Edits to a nanobody against the small subunit of an assimilatory nitrite reductase

A glutamate on a beta strand, its charge set between two valines, marks the site studied here on the assimilatory nitrite reductase [NAD(P)H] small subunit from Paenibacillaceae. All structures and all changes in binding came from computation, not from experiment.

Target sequence: MLHPVAEQLVCFYEIGNIDDFPKKVGRVVCVEETEVALFRLDDDQFYAVANRNPHPRGGTLVDGIVSDLFLYDPLYDWKISLVDGTVQAPDRGQVEVYPVVVEGKTVKLGLPACDNFLS

Starting nanobody (VHH) sequence: QVQLQESGGGLVQAGGSLRLSCAASGIIISNHYAAWYRQTPGKQRERIAIILIGGKTKYVDSVKGRFTISRDDAKNTMYLQMNSLIPEDTAVYYCNLFRFIGTLVPEFWGRGTQVTVSS

Folding the sequences together gives this model.
Amino acid sequence: MLHPVAEQLVCFYEIGNIDDFPKKVGRVVCVEETEVALFRLDDDQFYAVANRNPHPRGGTLVDGIVSDLFLYDPLYDWKISLVDGTVQAPDRGQVEVYPVVVEGKTVKLGLPACDNFLS
Amino acid sequence: QVQLQESGGGLVQAGGSLRLSCAASGIIISNHYAAWYRQTPGKQRERIAIILIGGKTKYVDSVKGRFTISRDDAKNTMYLQMNSLIPEDTAVYYCNLFRFIGTLVPEFWGRGTQVTVSS
């Protein structure tokens, strides 16, 4: 729950129906110029990360393997937490994560609220 | 322990410039959305500039072209360069960091620094 001052920190965008997303297979979603790798897990929870590999050599994350709450990137075998985006030891790094909520069958992706600052 | 410390405020003549700094400890700025807010007495705090985790910047209309937000990841410091200052820019300026962890939105605030623009 957000504090009153922070209530407009997040905008949620409808990105599809829950049935559009196969379990444990990454899907690319683009909203507001943000490319996101979205993962649906066995308990019908969704996790979203930026589709940009934090490894210095770059790449994407969408083709990675998900096990528990971790994403194993498809190129360098880095282990990344889907919850907070941290790259697990012995490697180091961070990937941006985004909130995902499901309302009924509707899947919504949260992004920082940046349109039309209070002017 | 997370600390955000603003500096660089003060008294300046109209038309002048100031550079605000927000030094962070216990938290990595580049893993967060970073913003500057300002507040005048009797009014609500307003977000005037934001830098997204990927580096894109956005501004409210009243400061566009005059203010520039930036960050130096090596120094873990965010800046606000304020040019062509006018008396209406007089306010307490706050730095703010937030990010997403699952569906939570932890946020952190500095103590603020006073900017006073005299005519």
């Amino acid at each position: 729950m957000l504090h009153p001052v922070a209530e407009q920190l997040v905008c949620f965008y409808e990105i599809g129906n829950i049935d559009d997303f196969p379990k444990k297979v990454g899907r690319v979603v683009c909203v507001e110029e943000t490319e996101v790798a979205l993962f649906r897990l066995d308990d019908d929870q969704f996790y979203a990360v930026a589709n940009r590999n934090p490894h210095p050599r770059g790449g994407t994350l969408v083709d990675g393997i998900v096990s528990d709450l971790f994403l194993y990137d498809p190129l360098y075998d880095w282990k990344i937490s889907l919850v907070d985006g941290t790259v697990q030891a012995p490697d180091r790094g961070q990937v941006e994560v985004y909130p995902v909520v499901v309302e009924g069958k509707t899947v919504k992706l949260g992004l920082p609220a940046c349109d039309n600052f209070l002017s | 322990q997370v600390q955000l410390q603003e500096s660089g405020g003060g008294l300046v003549q109209a038309g002048g410039s100031l550079r605000l700094s927000c030094a962070a400890s216990g938290i990595i700025i580049s893993n967060h959305y970073a913003a500057w807010y300002r507040q005048t007495p009797g009014k609500q705090r307003e977000r005037i500039a934001i830098i997204l985790i990927g580096g894109k910047t956005k501004y409210v209309d009243s400061v566009k072209g005059r203010f520039t937000i930036s960050r130096d990841d090596a120094k873990n410091t965010m800046y606000l360069q304020m040019n062509s200052l006018i008396p209406e820019d007089t306010a307490v300026y706050y730095c703010n960091l937030f990010r997403f962890i699952g569906t939570l939105v932890p946020e952190f605030w500095g103590r603020g620094t006073q900017v006073t623009v005299s005519s």

Residues are numbered sequentially along each chain, not by an antibody scheme, which makes that glutamate target Glu96. Each variant carried one edit to the template, meaning the best binder so far, initially the starting nanobody.

Tyr59Lys replaced a CDR2 tyrosine that only grazed target Phe117. The variant was a poorer predicted binder and was set aside. Lys59 made a backbone-to-backbone hydrogen bond with target Leu118, a gain that did not explain the decline.

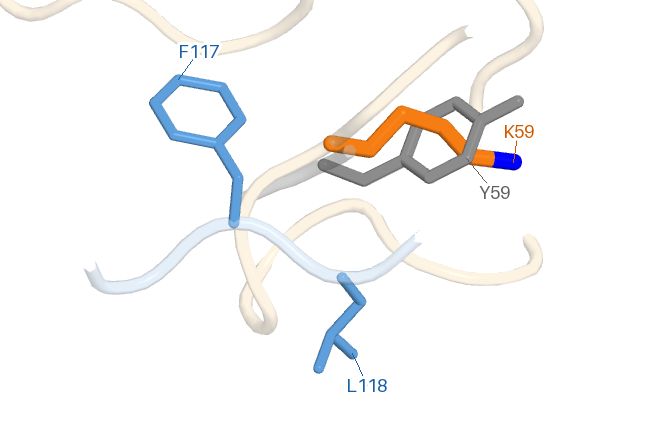
Tyr59Lys beside target Phe117 and Leu118, with the old side chain in gray, the new one in orange and target residues in blue. Here and below, any dashes link polar atoms that lie close in one sampled model; the text follows the consensus of the predictions, so the two can differ.

Ile53Pro altered a CDR2 residue that rested against target Glu96. The result was a far poorer predicted binder. It could not be placed reliably on the target, perhaps because proline restricts the backbone and removes its amide hydrogen.

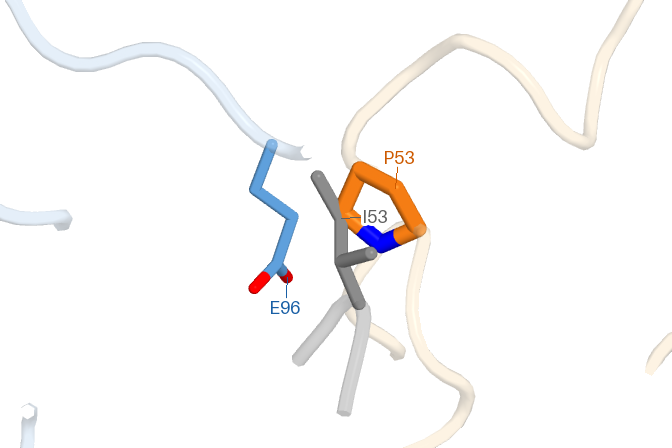
Ile53Pro with target Glu96.

In CDR1, Tyr33Phe removed the hydroxyl from a tyrosine that hydrogen-bonded to target Glu96 and lay against target Glu96 and Pro112. This variant was a better predicted binder and became the template. Phe33 lost the hydrogen bond, kept the packing and also reached target Tyr98. The pose shifted: among other changes, binder Arg47 gained a hydrogen bond to target Gln8, and binder Lys56 lost its salt bridge with target Glu33. A wholly nonpolar ring may have settled more comfortably between the target's tyrosine and proline.

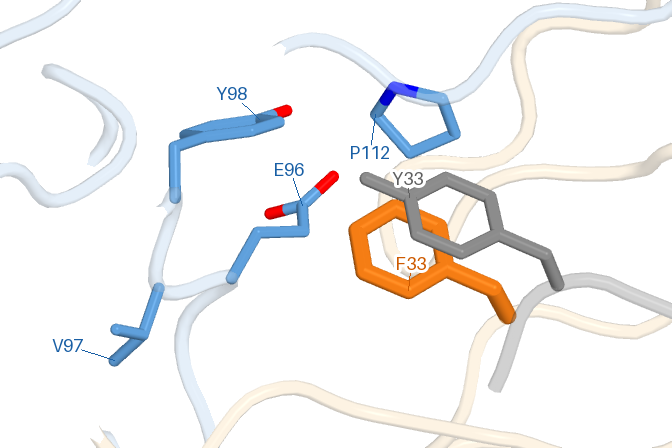
Tyr33Phe among target Glu96, Val97, Tyr98 and Pro112.

Phe33Trp enlarged the ring that now touched target Glu96, Tyr98 and Pro112. It gave a much poorer predicted binder. Trp33 met the same residues, but binder Phe100 lost contact with target Pro112, suggesting that the extra bulk disturbed neighboring packing.

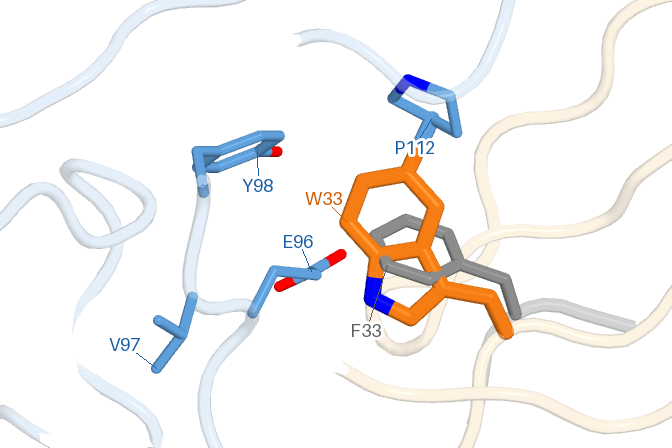
Phe33Trp among target Glu96, Val97, Tyr98 and Pro112.

Leu104His changed a CDR3 leucine that leaned on target Leu2. A far poorer predicted binder resulted. His104 found no stable contact, and binder Thr103 and Phe100 lost their respective backbone bond and packing with target Val5. The leucine probably helped fasten the loop to the target's N-terminal segment in a way the more polar histidine could not.

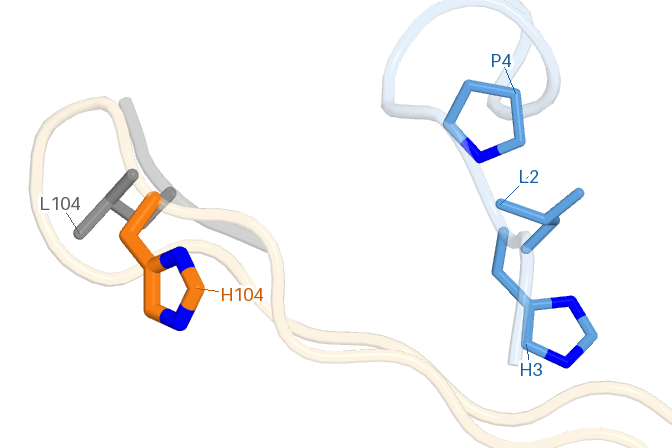
Leu104His near target Leu2, His3 and Pro4.

Leu52Ile moved the branch point of a CDR2 side chain that brushed target Glu96 and Tyr98. The variant was a much poorer predicted binder. Ile52 only skimmed target Pro112, and binder Arg47 traded its hydrogen bonds to target Gln8, Leu9 and Ala113 for the backbone of target Pro112. Branching next to the backbone may have fitted badly, though the contacts did not account for so large an effect.

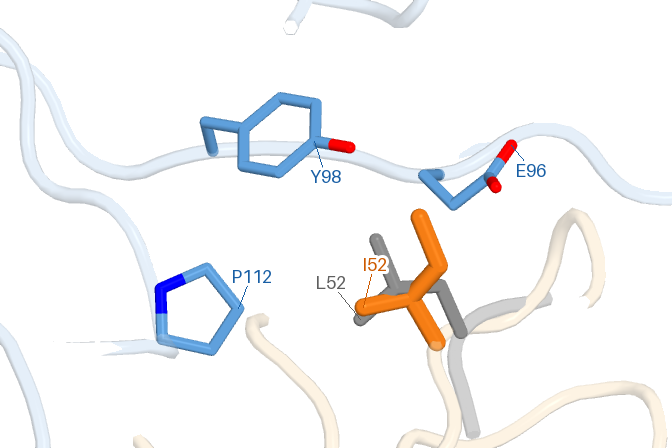
Leu52Ile with target Glu96, Tyr98 and Pro112.

Phe100Glu put an acid in place of the CDR3 ring nestled among target Val5, Val10, Val97, Pro99 and Pro112. This was a far poorer predicted binder. No dependable pose emerged, presumably because valines and prolines offer a carboxylate nothing in exchange for its lost water.

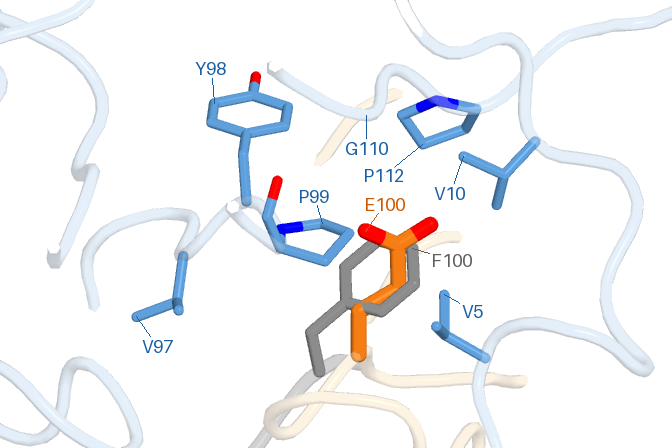
Phe100Glu laid onto the template's pose, with target residues including Val5, Val10, Val97, Pro99 and Pro112.

Phe33Leu substituted an aliphatic side chain for the ring against target Glu96, Tyr98 and Pro112. It produced a much poorer predicted binder, whose placement was uncertain. Taken with the tyrosine and tryptophan results, this suggested a need for a flat, nonpolar ring of just phenylalanine's size.

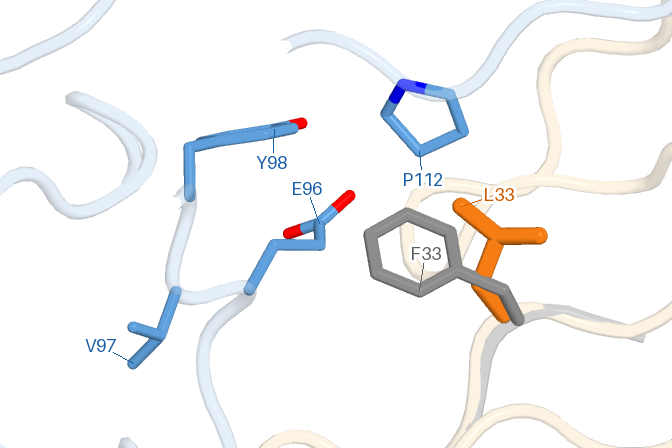
Phe33Leu laid onto the template's pose, with target Glu96, Val97, Tyr98 and Pro112.

Gly54Arg added a side chain to a CDR2 glycine whose backbone hydrogen-bonded to target Glu96. The variant was a poorer predicted binder than the template. Arg54 lacked that bond and pressed against target Arg52, so repulsion between like charges probably contributed.

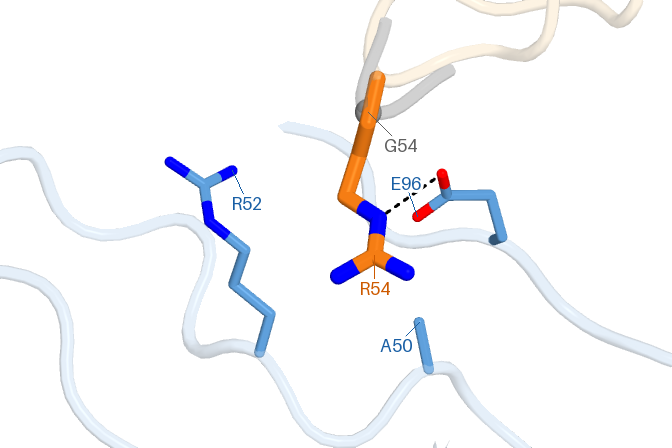
Gly54Arg near target Ala50, Arg52 and Glu96.

Glu107Ile replaced a CDR3 glutamate that paired its backbone with target Met1, hydrogen-bonded to target His3 and Gln8, and lay against that histidine. The outcome was a far poorer predicted binder with no trustworthy pose. Isoleucine cannot make side-chain hydrogen bonds, and their loss may have loosened the hold on the target's N-terminus.

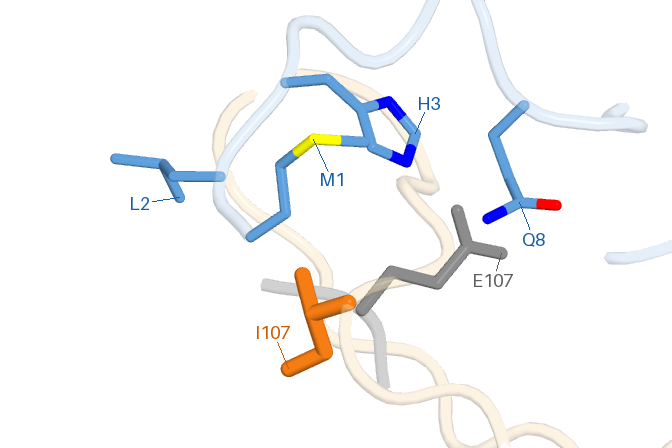
Glu107Ile laid onto the template's pose, with target Met1, Leu2, His3 and Gln8.

Pro106Leu changed the adjacent CDR3 proline, which touched target Leu2. A better predicted binder emerged, and it became the template, carrying Phe33 and Leu106. Leu106 still touched target Leu2, while the backbone of binder Ile53 gained a hydrogen bond to target Glu96 and binder Arg47 switched partners to target Pro112 and Phe117. Leucine may have covered its nonpolar partner better, or freed the backbone to follow the target's strand.

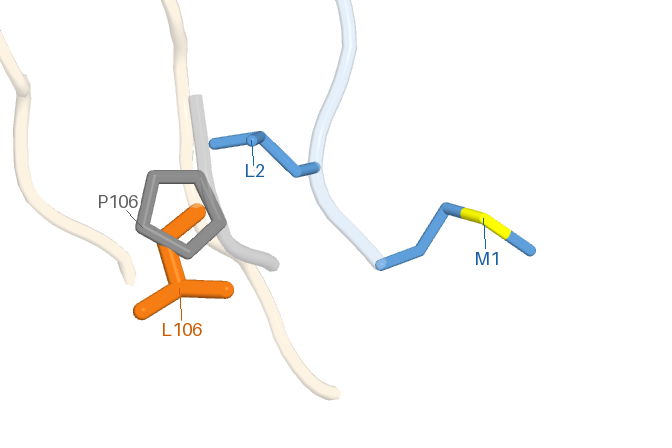
Pro106Leu beside target Met1 and Leu2.

Gly54Ser placed a small polar side chain on the glycine bonded through its backbone to target Glu96. This variant was a poorer predicted binder. Ser54 kept the bond and touched target Arg52, but binder Arg99 lost a salt bridge with target Asp84. Since neutral serine and charged arginine both fell short, the position may depend on glycine's small size or backbone freedom.

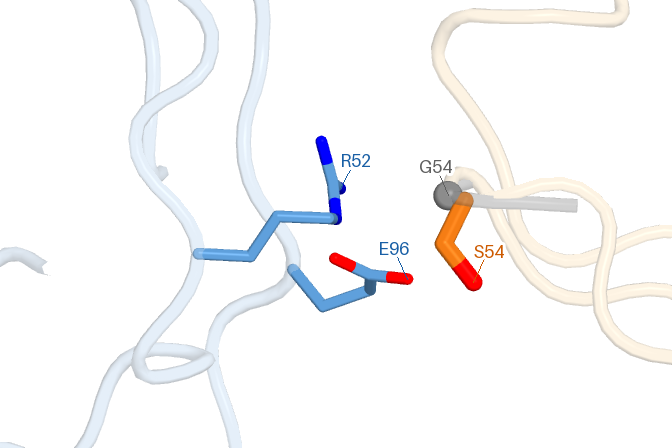
Gly54Ser with target Arg52 and Glu96.

Phe100Arg introduced a positive charge where the ring met target Val5, Val10, Val97, Pro99 and Pro112. It made a far poorer predicted binder that could not be positioned with confidence. This nonpolar patch appeared to reject charge of either sign.

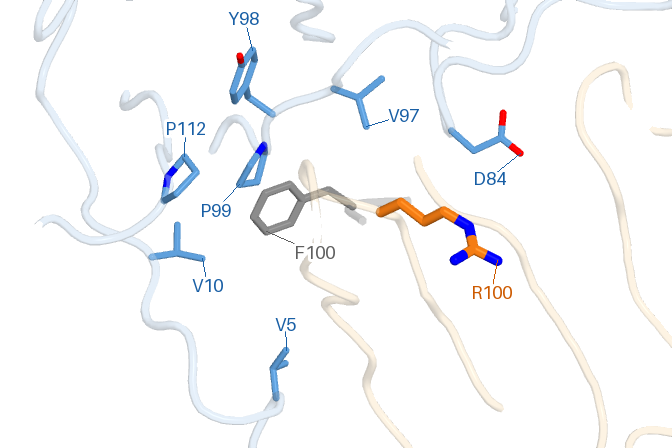
Phe100Arg with target residues including Val5, Val10, Asp84, Val97, Pro99 and Pro112.

Ile53Ser shortened a residue that now lay against target Gln94 and Glu96 and bonded to the latter through its backbone. The variant was neither a better nor a poorer predicted binder, so isoleucine stayed. Ser53 hydrogen-bonded to target Arg52 and Glu96, but losses elsewhere, including the bond from binder Gly54 to target Glu96, may have canceled the gain.

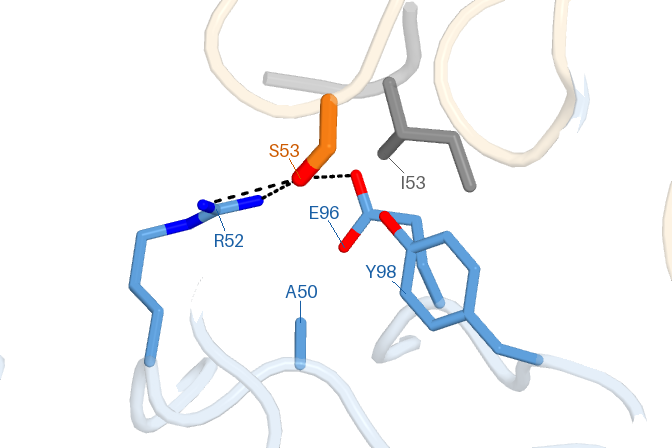
Ile53Ser, with the old binder laid onto the new pose, near target Ala50, Arg52, Glu96 and Tyr98.

Thr103Leu altered a CDR3 residue that shared a backbone hydrogen bond with target Val5. It gave a comparable predicted binder and was not retained. Leu103 kept the bond and reached target Pro99 and Val101, which suggested that added side-chain packing counted for little here.

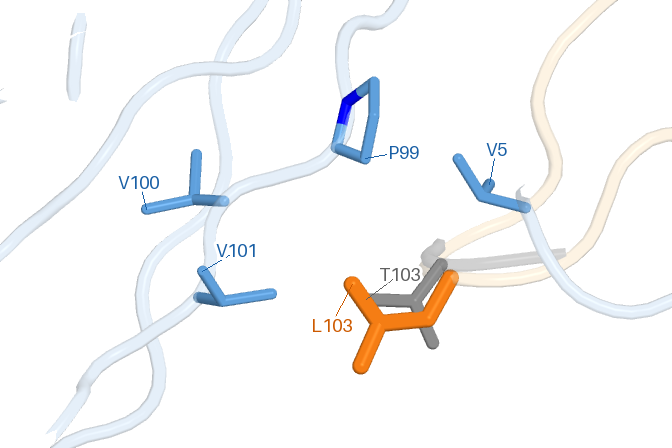
Thr103Leu among target Val5, Pro99, Val100 and Val101.

Leu52Tyr put an aromatic ring where leucine had made only glancing contact with target Glu96 and Tyr98. The variant was a better predicted binder, and Tyr52 joined Phe33 and Leu106 in the template. The tyrosine lay against both target residues, and binder Lys56 gained a hydrogen bond to target Thr34. The longer, flatter side chain probably filled a gap that leucine and isoleucine left open.

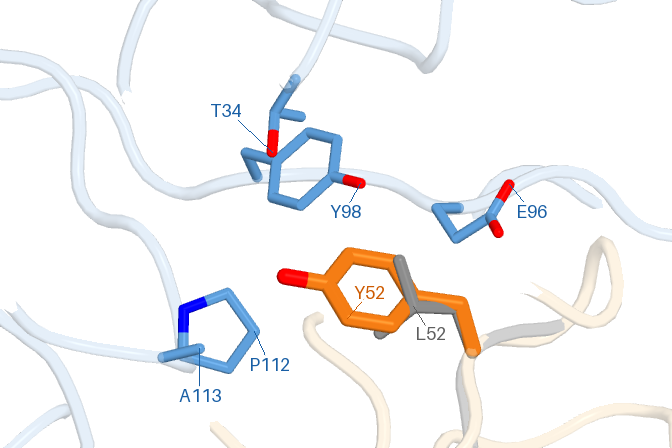
Leu52Tyr with target Thr34, Glu96, Tyr98, Pro112 and Ala113.

Asn31Trp enlarged a CDR1 residue in contact with target Gln94. As a predicted binder it was about level with the template, which kept asparagine. Trp31 spread across target Arg92, Gly93 and Gln94, while binder Leu106 lost contact with target Leu2. Covering that polar stretch may have brought little reward.

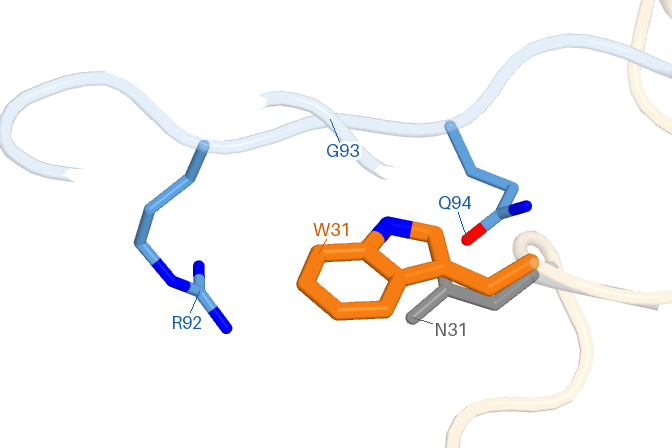
Asn31Trp beside target Arg92, Gly93 and Gln94.

Glu107Asp shortened the acid that paired its backbone with target Met1 and both touched and hydrogen-bonded to target His3. The result was an essentially equivalent predicted binder, and glutamate remained. Asp107 preserved these contacts, so either acid's length apparently sufficed.

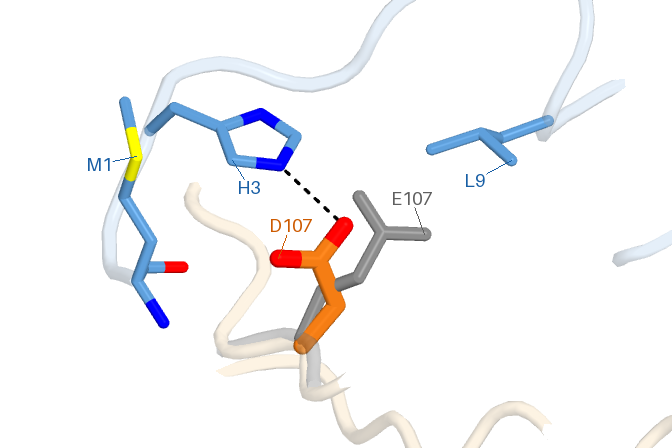
Glu107Asp near target Met1, His3 and Leu9.

Thr103Leu was made again, now on the template containing Tyr52, where the threonine still shared a backbone bond with target Val5. Once more it was a similar predicted binder and was not carried forward. Leu103 kept that bond and touched target Pro99 and Val101, again without evident benefit.

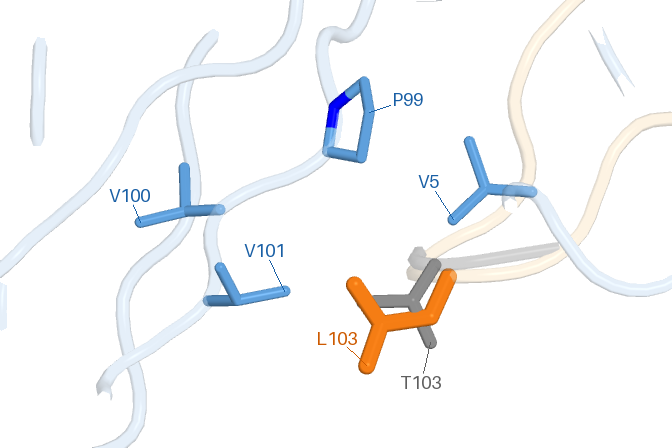
Thr103Leu with target Val5, Pro99, Val100 and Val101.

The best design overall combined Tyr33Phe, Leu52Tyr and Pro106Leu. It was a far better predicted binder than the starting nanobody, and its interface was modeled with confidence.

Final nanobody sequence: QVQLQESGGGLVQAGGSLRLSCAASGIIISNHFAAWYRQTPGKQRERIAIIYIGGKTKYVDSVKGRFTISRDDAKNTMYLQMNSLIPEDTAVYYCNLFRFIGTLVLEFWGRGTQVTVSS

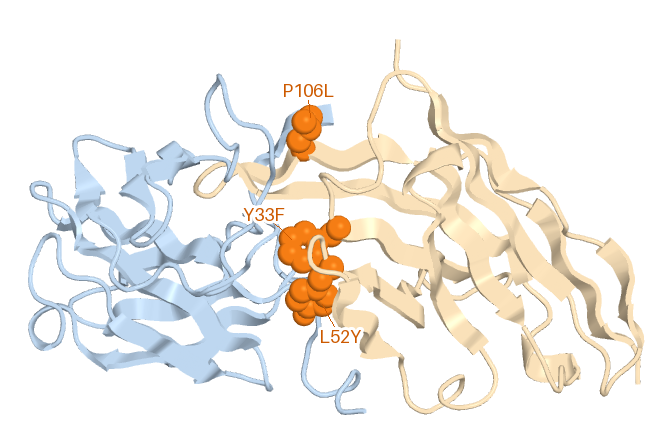
The whole final complex, with the target in pale blue, the binder in pale orange and the side chains that differ from the start as orange spheres.

The predictions favored a binder with well-fitted aromatic side chains at the center of its interface. Binder position 100 called for a nonpolar group such as phenylalanine against target Val5, Val10, Val97, Pro99 and Pro112. Over target Glu96 and Tyr98, phenylalanine did best at binder position 33 and tyrosine at 52, while the backbones of binder Ile53 and Gly54 supplied hydrogen bonds to the glutamate.

They also favored a CDR3 running along the target's N-terminal segment, with binder residues 103, 105 and 107 making backbone bonds to target Val5, His3 and Met1, respectively. That stretch of the binder was best served by leucines at 104 and 106, facing target Leu2, and by either acid at 107.

Within the binder, the predictions argued against charge at 100, a larger or smaller side chain at 33, isoleucine at 52 or 107, proline at 53, replacing glycine at 54, lysine at 59 and histidine at 104. Serine at 53 and added bulk at 31 or 103 were tolerated, but their new contacts did not improve predicted binding.